Side-chain swaps in a minibinder against a Corynebacterium YbjN domain protein

The binder covered a mostly helical surface of a YbjN domain-containing protein from an unclassified Corynebacterium, with nonpolar side chains in the middle and charged ones around the edges. All structures and binding outcomes here were computed, and none was measured.

Target sequence: MDFMRNLKEVIPASLDTIAEVLDEEMLIYQRTTSEGLEVLVVEFESHTVTFAMDEGTLMANAYWRGTPTWEDHVTVMIHVNDWNASMMYPKMTYVEQASLFPNSPESEAVANNLKISVSRWLDVRAGLSFMQAGAFVVTSIDSFVRSMNWLDEQFPELVQWESGDATEQQEGGEQ

Starting binder, 66 residues: MTMREELRELLVERLKEVFGSEEAAREFADTGPGSVALFLFAEYIAYSPAEENDPESLVEFLRSIL

Predicted structure:
Amino acid sequence: MDFMRNLKEVIPASLDTIAEVLDEEMLIYQRTTSEGLEVLVVEFESHTVTFAMDEGTLMANAYWRGTPTWEDHVTVMIHVNDWNASMMYPKMTYVEQASLFPNSPESEAVANNLKISVSRWLDVRAGLSFMQAGAFVVTSIDSFVRSMNWLDEQFPELVQWESGDATEQQEGGEQ
Amino acid sequence: MTMREELRELLVERLKEVFGSEEAAREFADTGPGSVALFLFAEYIAYSPAEENDPESLVEFLRSIL
Repeated sequence: MDFMRNLKEVIPASLDTIAEVLDEEMLIYQRTTSEGLEVLVVEFESHTVTFAMDEGTLMANAYWRGTPTWEDHVTVMIHVNDWNASMMYPKMTYVEQASLFPNSPESEAVANNLKISVSRWLDVRAGLSFMQAGAFVVTSIDSFVRSMNWLDEQFPELVQWESGDATEQQEGGEQ
Repeated sequence: MTMREELRELLVERLKEVFGSEEAAREFADTGPGSVALFLFAEYIAYSPAEENDPESLVEFLRSIL
């Protein structure tokens, strides 16, 4: 029986549906809990994509591999603004890396660091079809790769590539 | 069949109506502009209400970006 389901049928939104899409794409993922919220984690060579669902919102997020510092702050602001002004999504933002480790010794170790992230979300209060879920997953993965490549180009000194770098970096290119 | 492949086949089916032939639709889908169209098509499907994923709405969308 081929009928995994009617691809157009709208059903209540669930992270399980996202996991089924990842399975169909033959992507390896981990299921974990972050801040009391269940998260699906997909590791790619240069970055990690997370999917989460909270109160009728499906979210995708990734952090850029580079680590700017406060010395780079003005340049980071300009590039983040340029991206958001020219691209409808994903949304690009940055935070202090220390804010990711509140009340922890790690926050002192990274006090001068910034982290840039990209994110997308979809209102799923009315439900979600498998086709919509698939489209969201595929376009999130692809657009995040494009954002990461763009950031690499804006900050070449922050993403030093070793000579003889793997052709694996090339695989993360466009599809 | 992956979701990416399913989306591509759906794109080809809708492009047959736009271009008037399956051959033309498949040739377009294999081009650089075709890859851009696939991405935009998938974004439309993800963000539009499910009732706007009917064949006519999808063809209308494709005509608007081609």

The binder met this surface with its first and third helices and adjoining loops. Each candidate was made from, and compared with, the best design so far, called the parent sequence. All swaps were in the binder.

The first candidate was A42P/N53L. Ala42, in the third helix, grazed target Ala135 and Thr139, while loop residue Asn53 brushed target Lys8 and Gln132. The predicted effect on the binder's hold: far looser. No reliable pose emerged. Proline may have disrupted the helix, though the leucine could also have contributed.

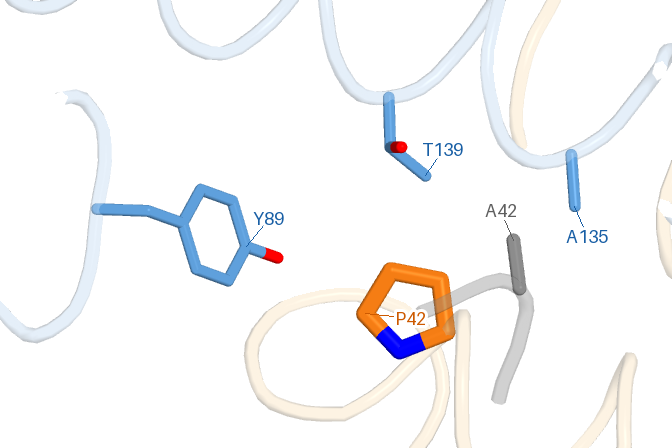
A42P near target Ala135 and Thr139, with the old side chain gray, the new one orange and target residues blue. Each close-up shows one of several predicted models, with close polar atoms joined by dashes; only those that persist from model to model count as bonds in the text.

E43L/Y47E changed two third-helix residues. Glu43 lay against target Tyr89 and Thr139. Tyr47 touched target Tyr89, Arg120 and Leu122, and hydrogen-bonded to Arg120 and the Trp121 backbone. The pair seemed inconsequential for predicted binding and was not kept. Leu43 retained the packing, while Glu47 lost the Trp121 bond but formed a salt bridge with Arg120 and a hydrogen bond to Tyr89, so gains may have offset losses.

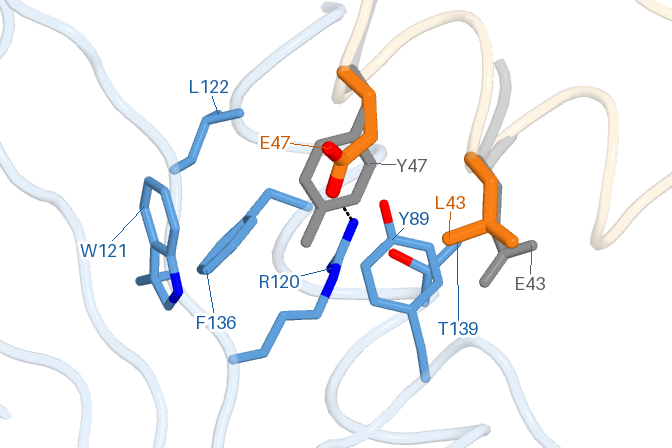
E43L/Y47E with target Tyr89, Arg120, Trp121 and Leu122.

F39Y/E43I replaced the same glutamate along with Phe39, which rested on target Thr139, Asp142 and Ser143. The outcome was a large loss of predicted binding, with no dependable placement. An added hydroxyl might have crowded the interface, or beta-branched isoleucine might have suited the helix poorly.

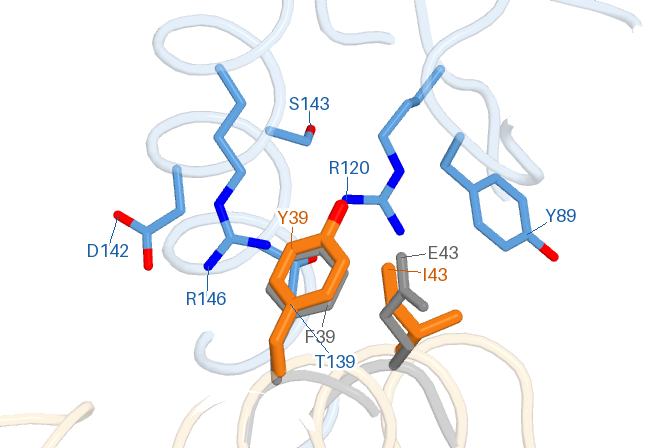
F39Y/E43I with target Tyr89, Thr139, Asp142 and Ser143.

In R4W/A46H, first-helix Arg4 had touched target Val138, salt-bridged Asp142 and bonded through its backbone to Glu25. Ala46 had sat against target Ala135 and Phe136. Edited this way, the binder was expected to bind much less strongly, and its pose became uncertain. Tryptophan removed a useful charge, and histidine probably needed more room than alanine's site offered.

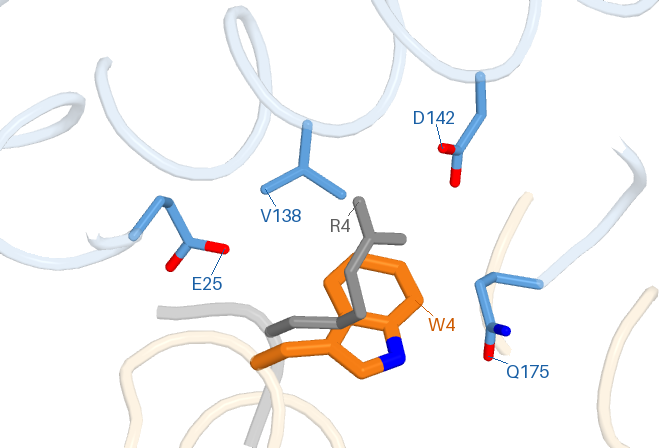
R4W overlaid on the parent's pose, near target Glu25, Val138 and Asp142.

A50K altered a loop alanine that only skimmed target Val10 and Gln132. Here was the deal with this variant: it was predicted to bind far worse. Lys50 found no steady partner, and the backbone hydrogen bond to target Gln132 shifted from binder Ser48 to Ala46. A long, charged chain apparently fitted this corner badly.

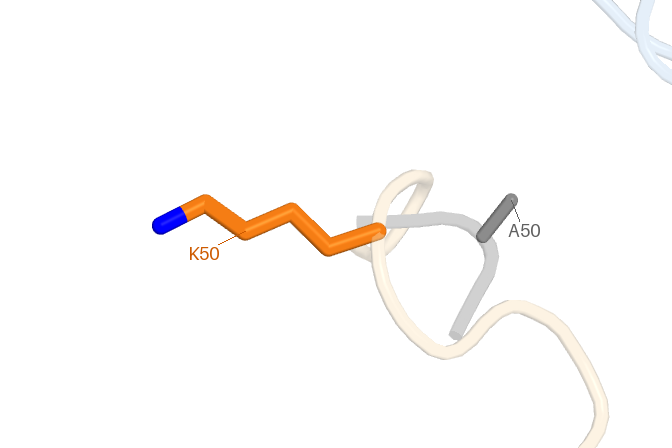
A50K with the old binder overlaid on the new pose and no target residue close enough to draw.

E43P/P49F removed Glu43 from beside target Tyr89 and Thr139 and replaced a loop proline that grazed target Gln132. It rendered the modelled binder much less sticky, with no trustworthy pose. Putting proline into a helix and taking it out of a loop could each have disturbed the backbone.

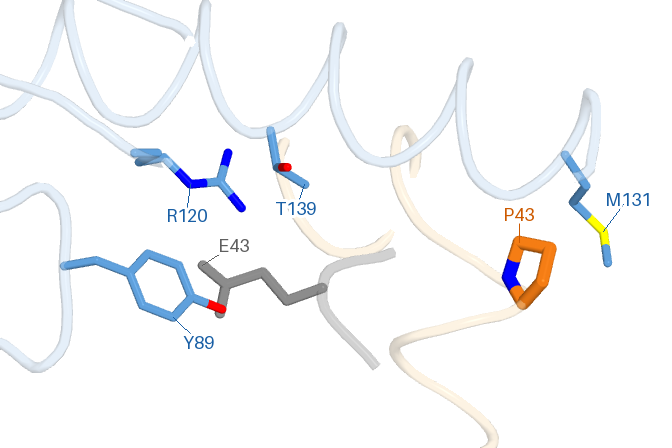
E43P overlaid on the parent's pose, near target Tyr89, Arg120 and Thr139.

Next came E6Q/L38F. First-helix Glu6 sat near the like charge of target Glu24, and third-helix Leu38 had no consistent target contact. The predicted hold was tighter, and this became the parent sequence. Gln6 hydrogen-bonded to Glu24, and Phe38 reached target Val138. Relief of repulsion and added nonpolar contact were both plausible causes, but neither was tested alone.

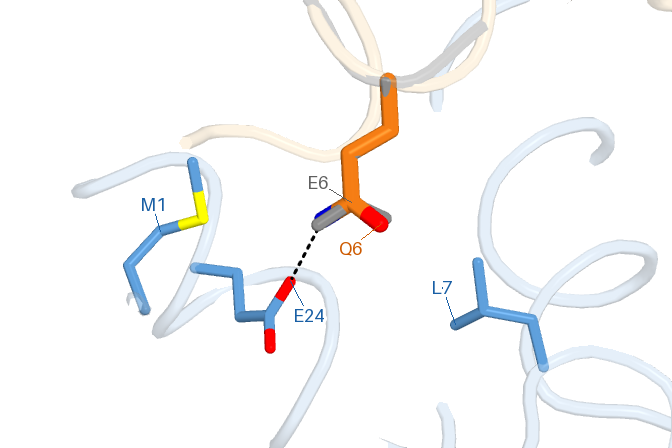
E6Q beside target Glu24.

F39S/Y47H shrank two aromatics. In this parent, Phe39 touched target Tyr89, Thr139, Asp142, Ser143 and Arg146, while Tyr47 still engaged Arg120, Trp121 and Leu122. The pair appeared unfavorable to predicted binding. Ser39 made only glancing contacts, and His47 kept the Arg120 hydrogen bond and Leu122 contact but missed the Trp121 backbone. The smaller side chains probably covered too little surface.

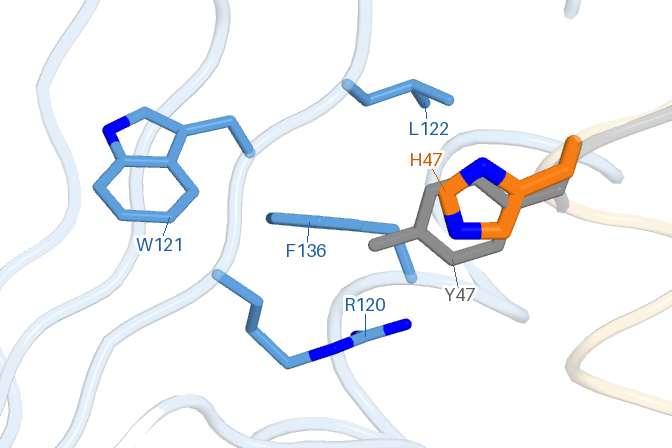
Y47H with target Arg120, Trp121 and Leu122.

L7K/E43G replaced first-helix Leu7, which lay on target Ala135 and Val138, and Glu43, which now also salt-bridged target Arg120 and hydrogen-bonded to Thr139. The result was a steep drop in predicted binding, without a credible pose. Lysine brought charge to a greasy patch, while glycine gave up side-chain contacts and likely loosened the helix.

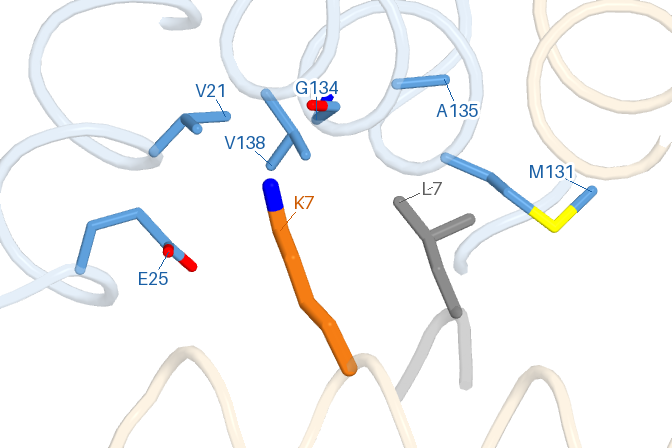
L7K overlaid on the parent's pose, near target Met131, Ala135 and Val138.

E43N/N53H changed that glutamate again, together with Asn53, which now rested on target Met131. With these swaps the binder was expected to bind more strongly, and both were carried forward. Asn43 hydrogen-bonded to target Arg120 and Thr139 and still touched Tyr89, so a neutral amide seemed sufficient there. His53 contacted both Met131 and Gln132. Elsewhere, binder Leu10 gained contact with Met131 and Phe39 lost Asp142.

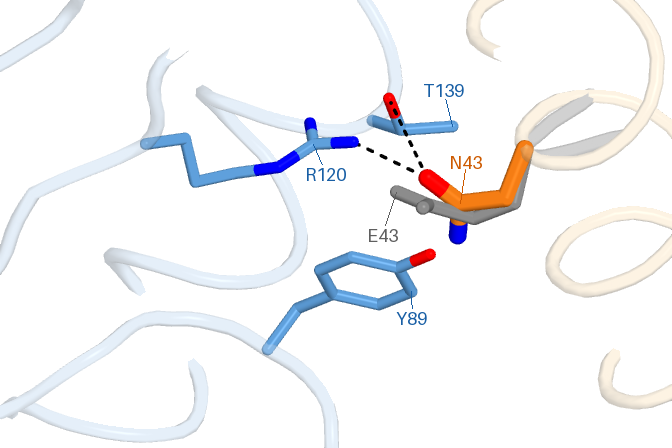
E43N with target Tyr89, Arg120 and Thr139.

A50V returned to the alanine that skimmed target Val10 and Gln132. This variant was predicted to bind better and became the parent sequence. Val50 packed against both residues, and binder Leu7 picked up target Met131 as His53 lost it. A compact nonpolar group probably filled space that alanine left empty and lysine could not use.

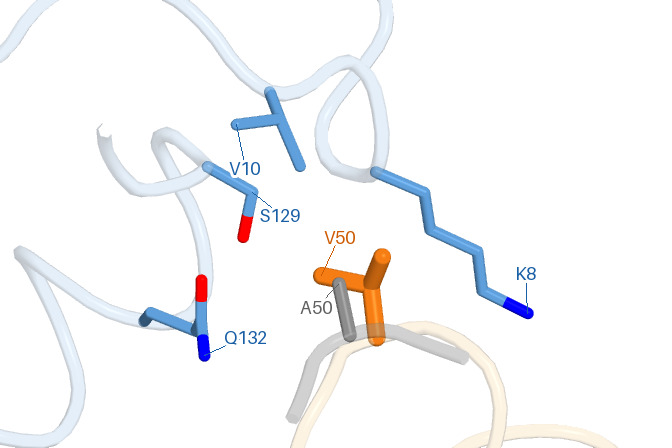
A50V with target Val10 and Gln132.

R4K/I45N changed Arg4, the partner of target Asp142, and third-helix Ile45, which covered target Met131 and Ala135. It left the modelled binder far less sticky, with no convincing placement. Lysine preserved the charge, so polar asparagine on a nonpolar patch was a reasonable suspect, though the two swaps were not separated.

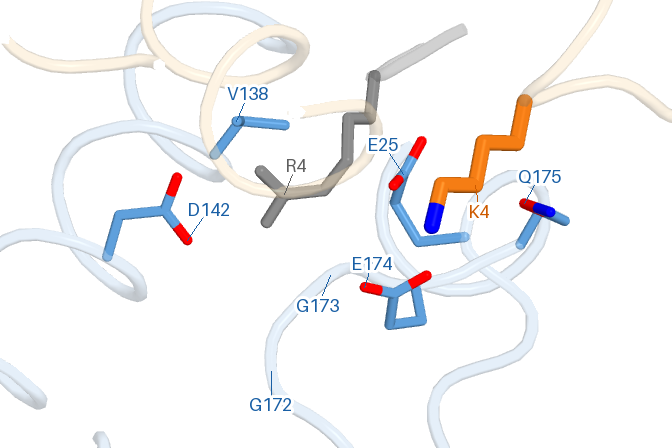
R4K overlaid on the parent's pose, near target Glu25, Val138 and Asp142.

R4S/Y47P replaced that arginine and Tyr47, whose contacts with target Arg120, Trp121 and Leu122 now extended to Phe136. The predicted effect was a much looser hold, and the pose was unresolved. Serine could not form the salt bridge, and proline lacked tyrosine's reach and hydroxyl; either might have been enough.

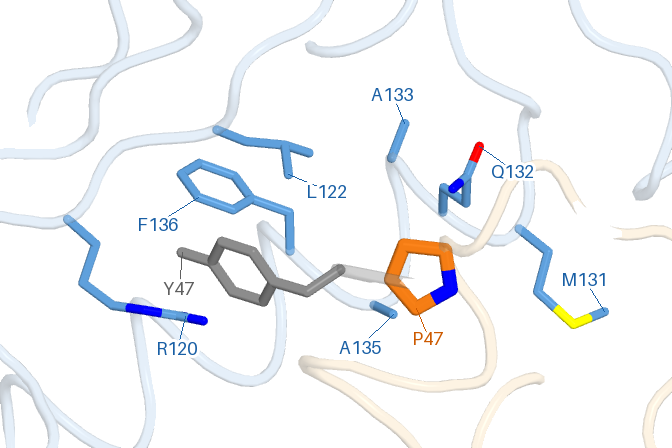
Y47P overlaid on the parent's pose, near target Arg120, Leu122 and Phe136.

V50H replaced the valine nestled against target Val10 and Gln132. It seemed unfavorable to computed binding. His50 still touched Val10 and hydrogen-bonded to Gln132, but binder Leu7 lost target Met131, Tyr47 lost Phe136, and Ser48 lost its backbone bond to Gln132. As with lysine, a larger polar residue may have pushed its neighbors out of place.

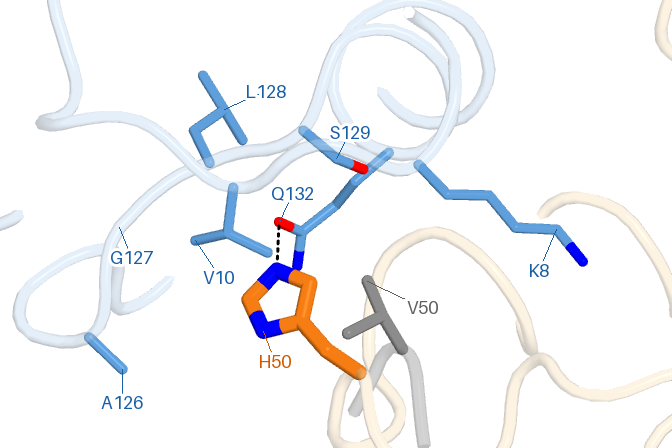
V50H with target Val10 and Gln132.

M3R changed a first-helix methionine that lay against target Glu24, Phe130, Met131 and Gly134. The outcome was a large predicted loss of binding. Arg3 kept the backbone bond to target Glu25 and touched Val21 and Gly134, but left Glu24, Phe130 and Met131. Despite the nearby acids, this site appeared to prefer a nonpolar chain.

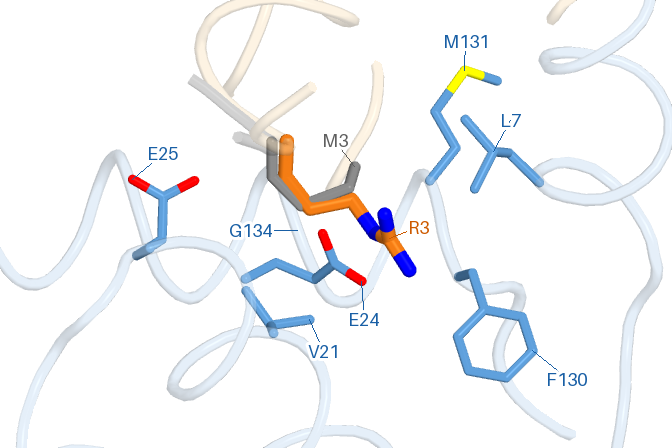
M3R with target Val21, Glu24, Phe130 and Met131.

S48G removed the side chain of a loop serine whose backbone hydrogen-bonded to target Gln132. So edited, the binder was expected to bind less strongly. Gly48 only brushed Gln132, perhaps because a more flexible loop no longer held the backbone in position.

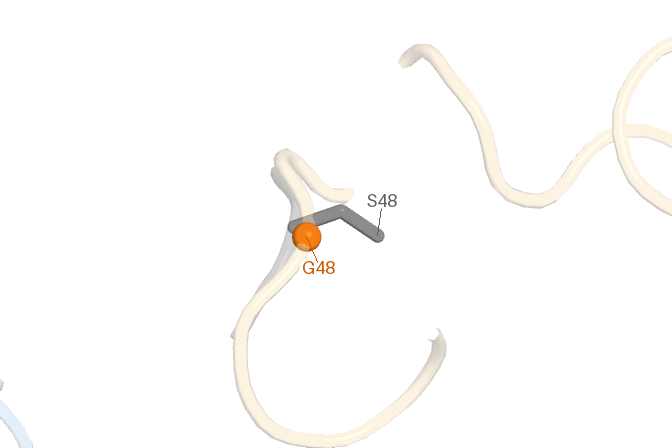
S48G, with no target residue close enough to draw.

H53N restored the original asparagine where histidine leaned on target Gln132. This variant was predicted to bind worse. Asn53 merely grazed target Lys8, suggesting that the ring's packing mattered and that His53 had contributed to the earlier E43N/N53H gain.

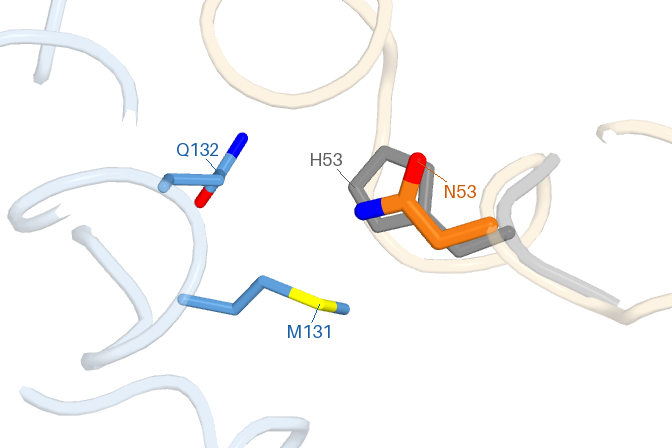
H53N with target Met131 and Gln132.

T2M replaced the threonine just before the first helix, which touched target Glu24 and Glu25. It made the modelled binder less sticky. Met2 kept only Glu25. Threonine may also have capped the helix, although the contacts did not establish that.

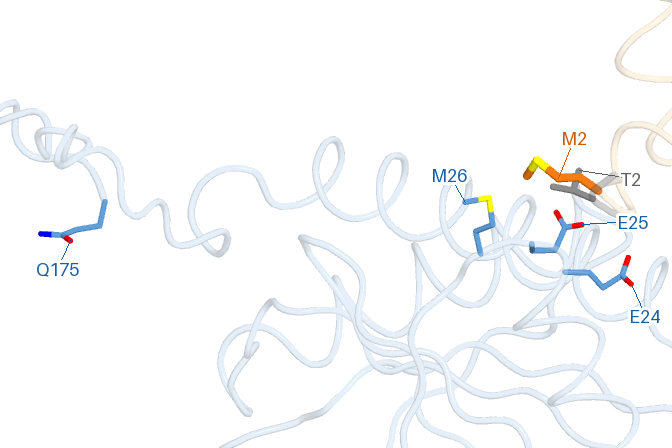
T2M with target Glu24 and Glu25.

The best design overall carried E6Q/L38F/E43N/A50V/N53H. It was predicted to bind far better than the starting binder, with a confidently modelled interface.

Final binder: MTMREQLRELLVERLKEVFGSEEAAREFADTGPGSVAFFLFANYIAYSPVEEHDPESLVEFLRSIL

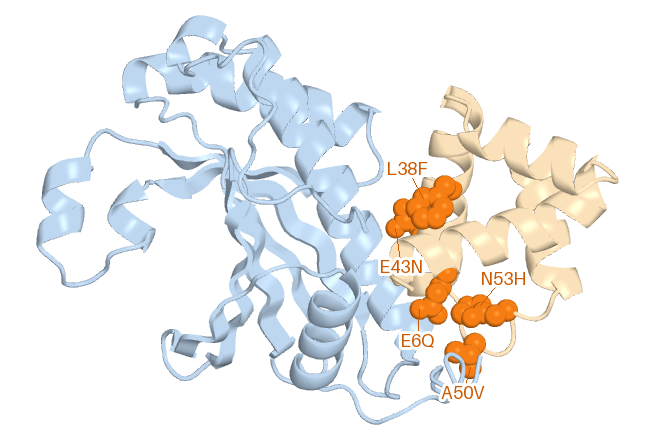
The final complex, with the target pale blue, the binder pale orange and side chains that differ from the start as orange spheres.

For this target, the predictions favored a nonpolar center, with binder Met3, Leu7, Phe38, Ile45 and a small Ala46 covering the stretch from target Phe130 to Val138, and Phe39 lying over Thr139 and Ser143. At the edges they favored matched partners: binder Arg4 for Asp142, Asn43 for Arg120 and Thr139, Tyr47 for Arg120 through Leu122, and Thr2 and a neutral residue 6 near Glu24. Around target Gln132 they favored binder Ser48, a compact Val50 and the His53 ring.

The clearest things to avoid, judging from single swaps, were arginine at binder position 3, large polar or charged residues at 50, glycine at 48, asparagine at 53 and methionine at 2. Prolines in the third helix and polar or charged replacements in the nonpolar center also accompanied large predicted losses, but most were tested in pairs, which left their individual effects uncertain.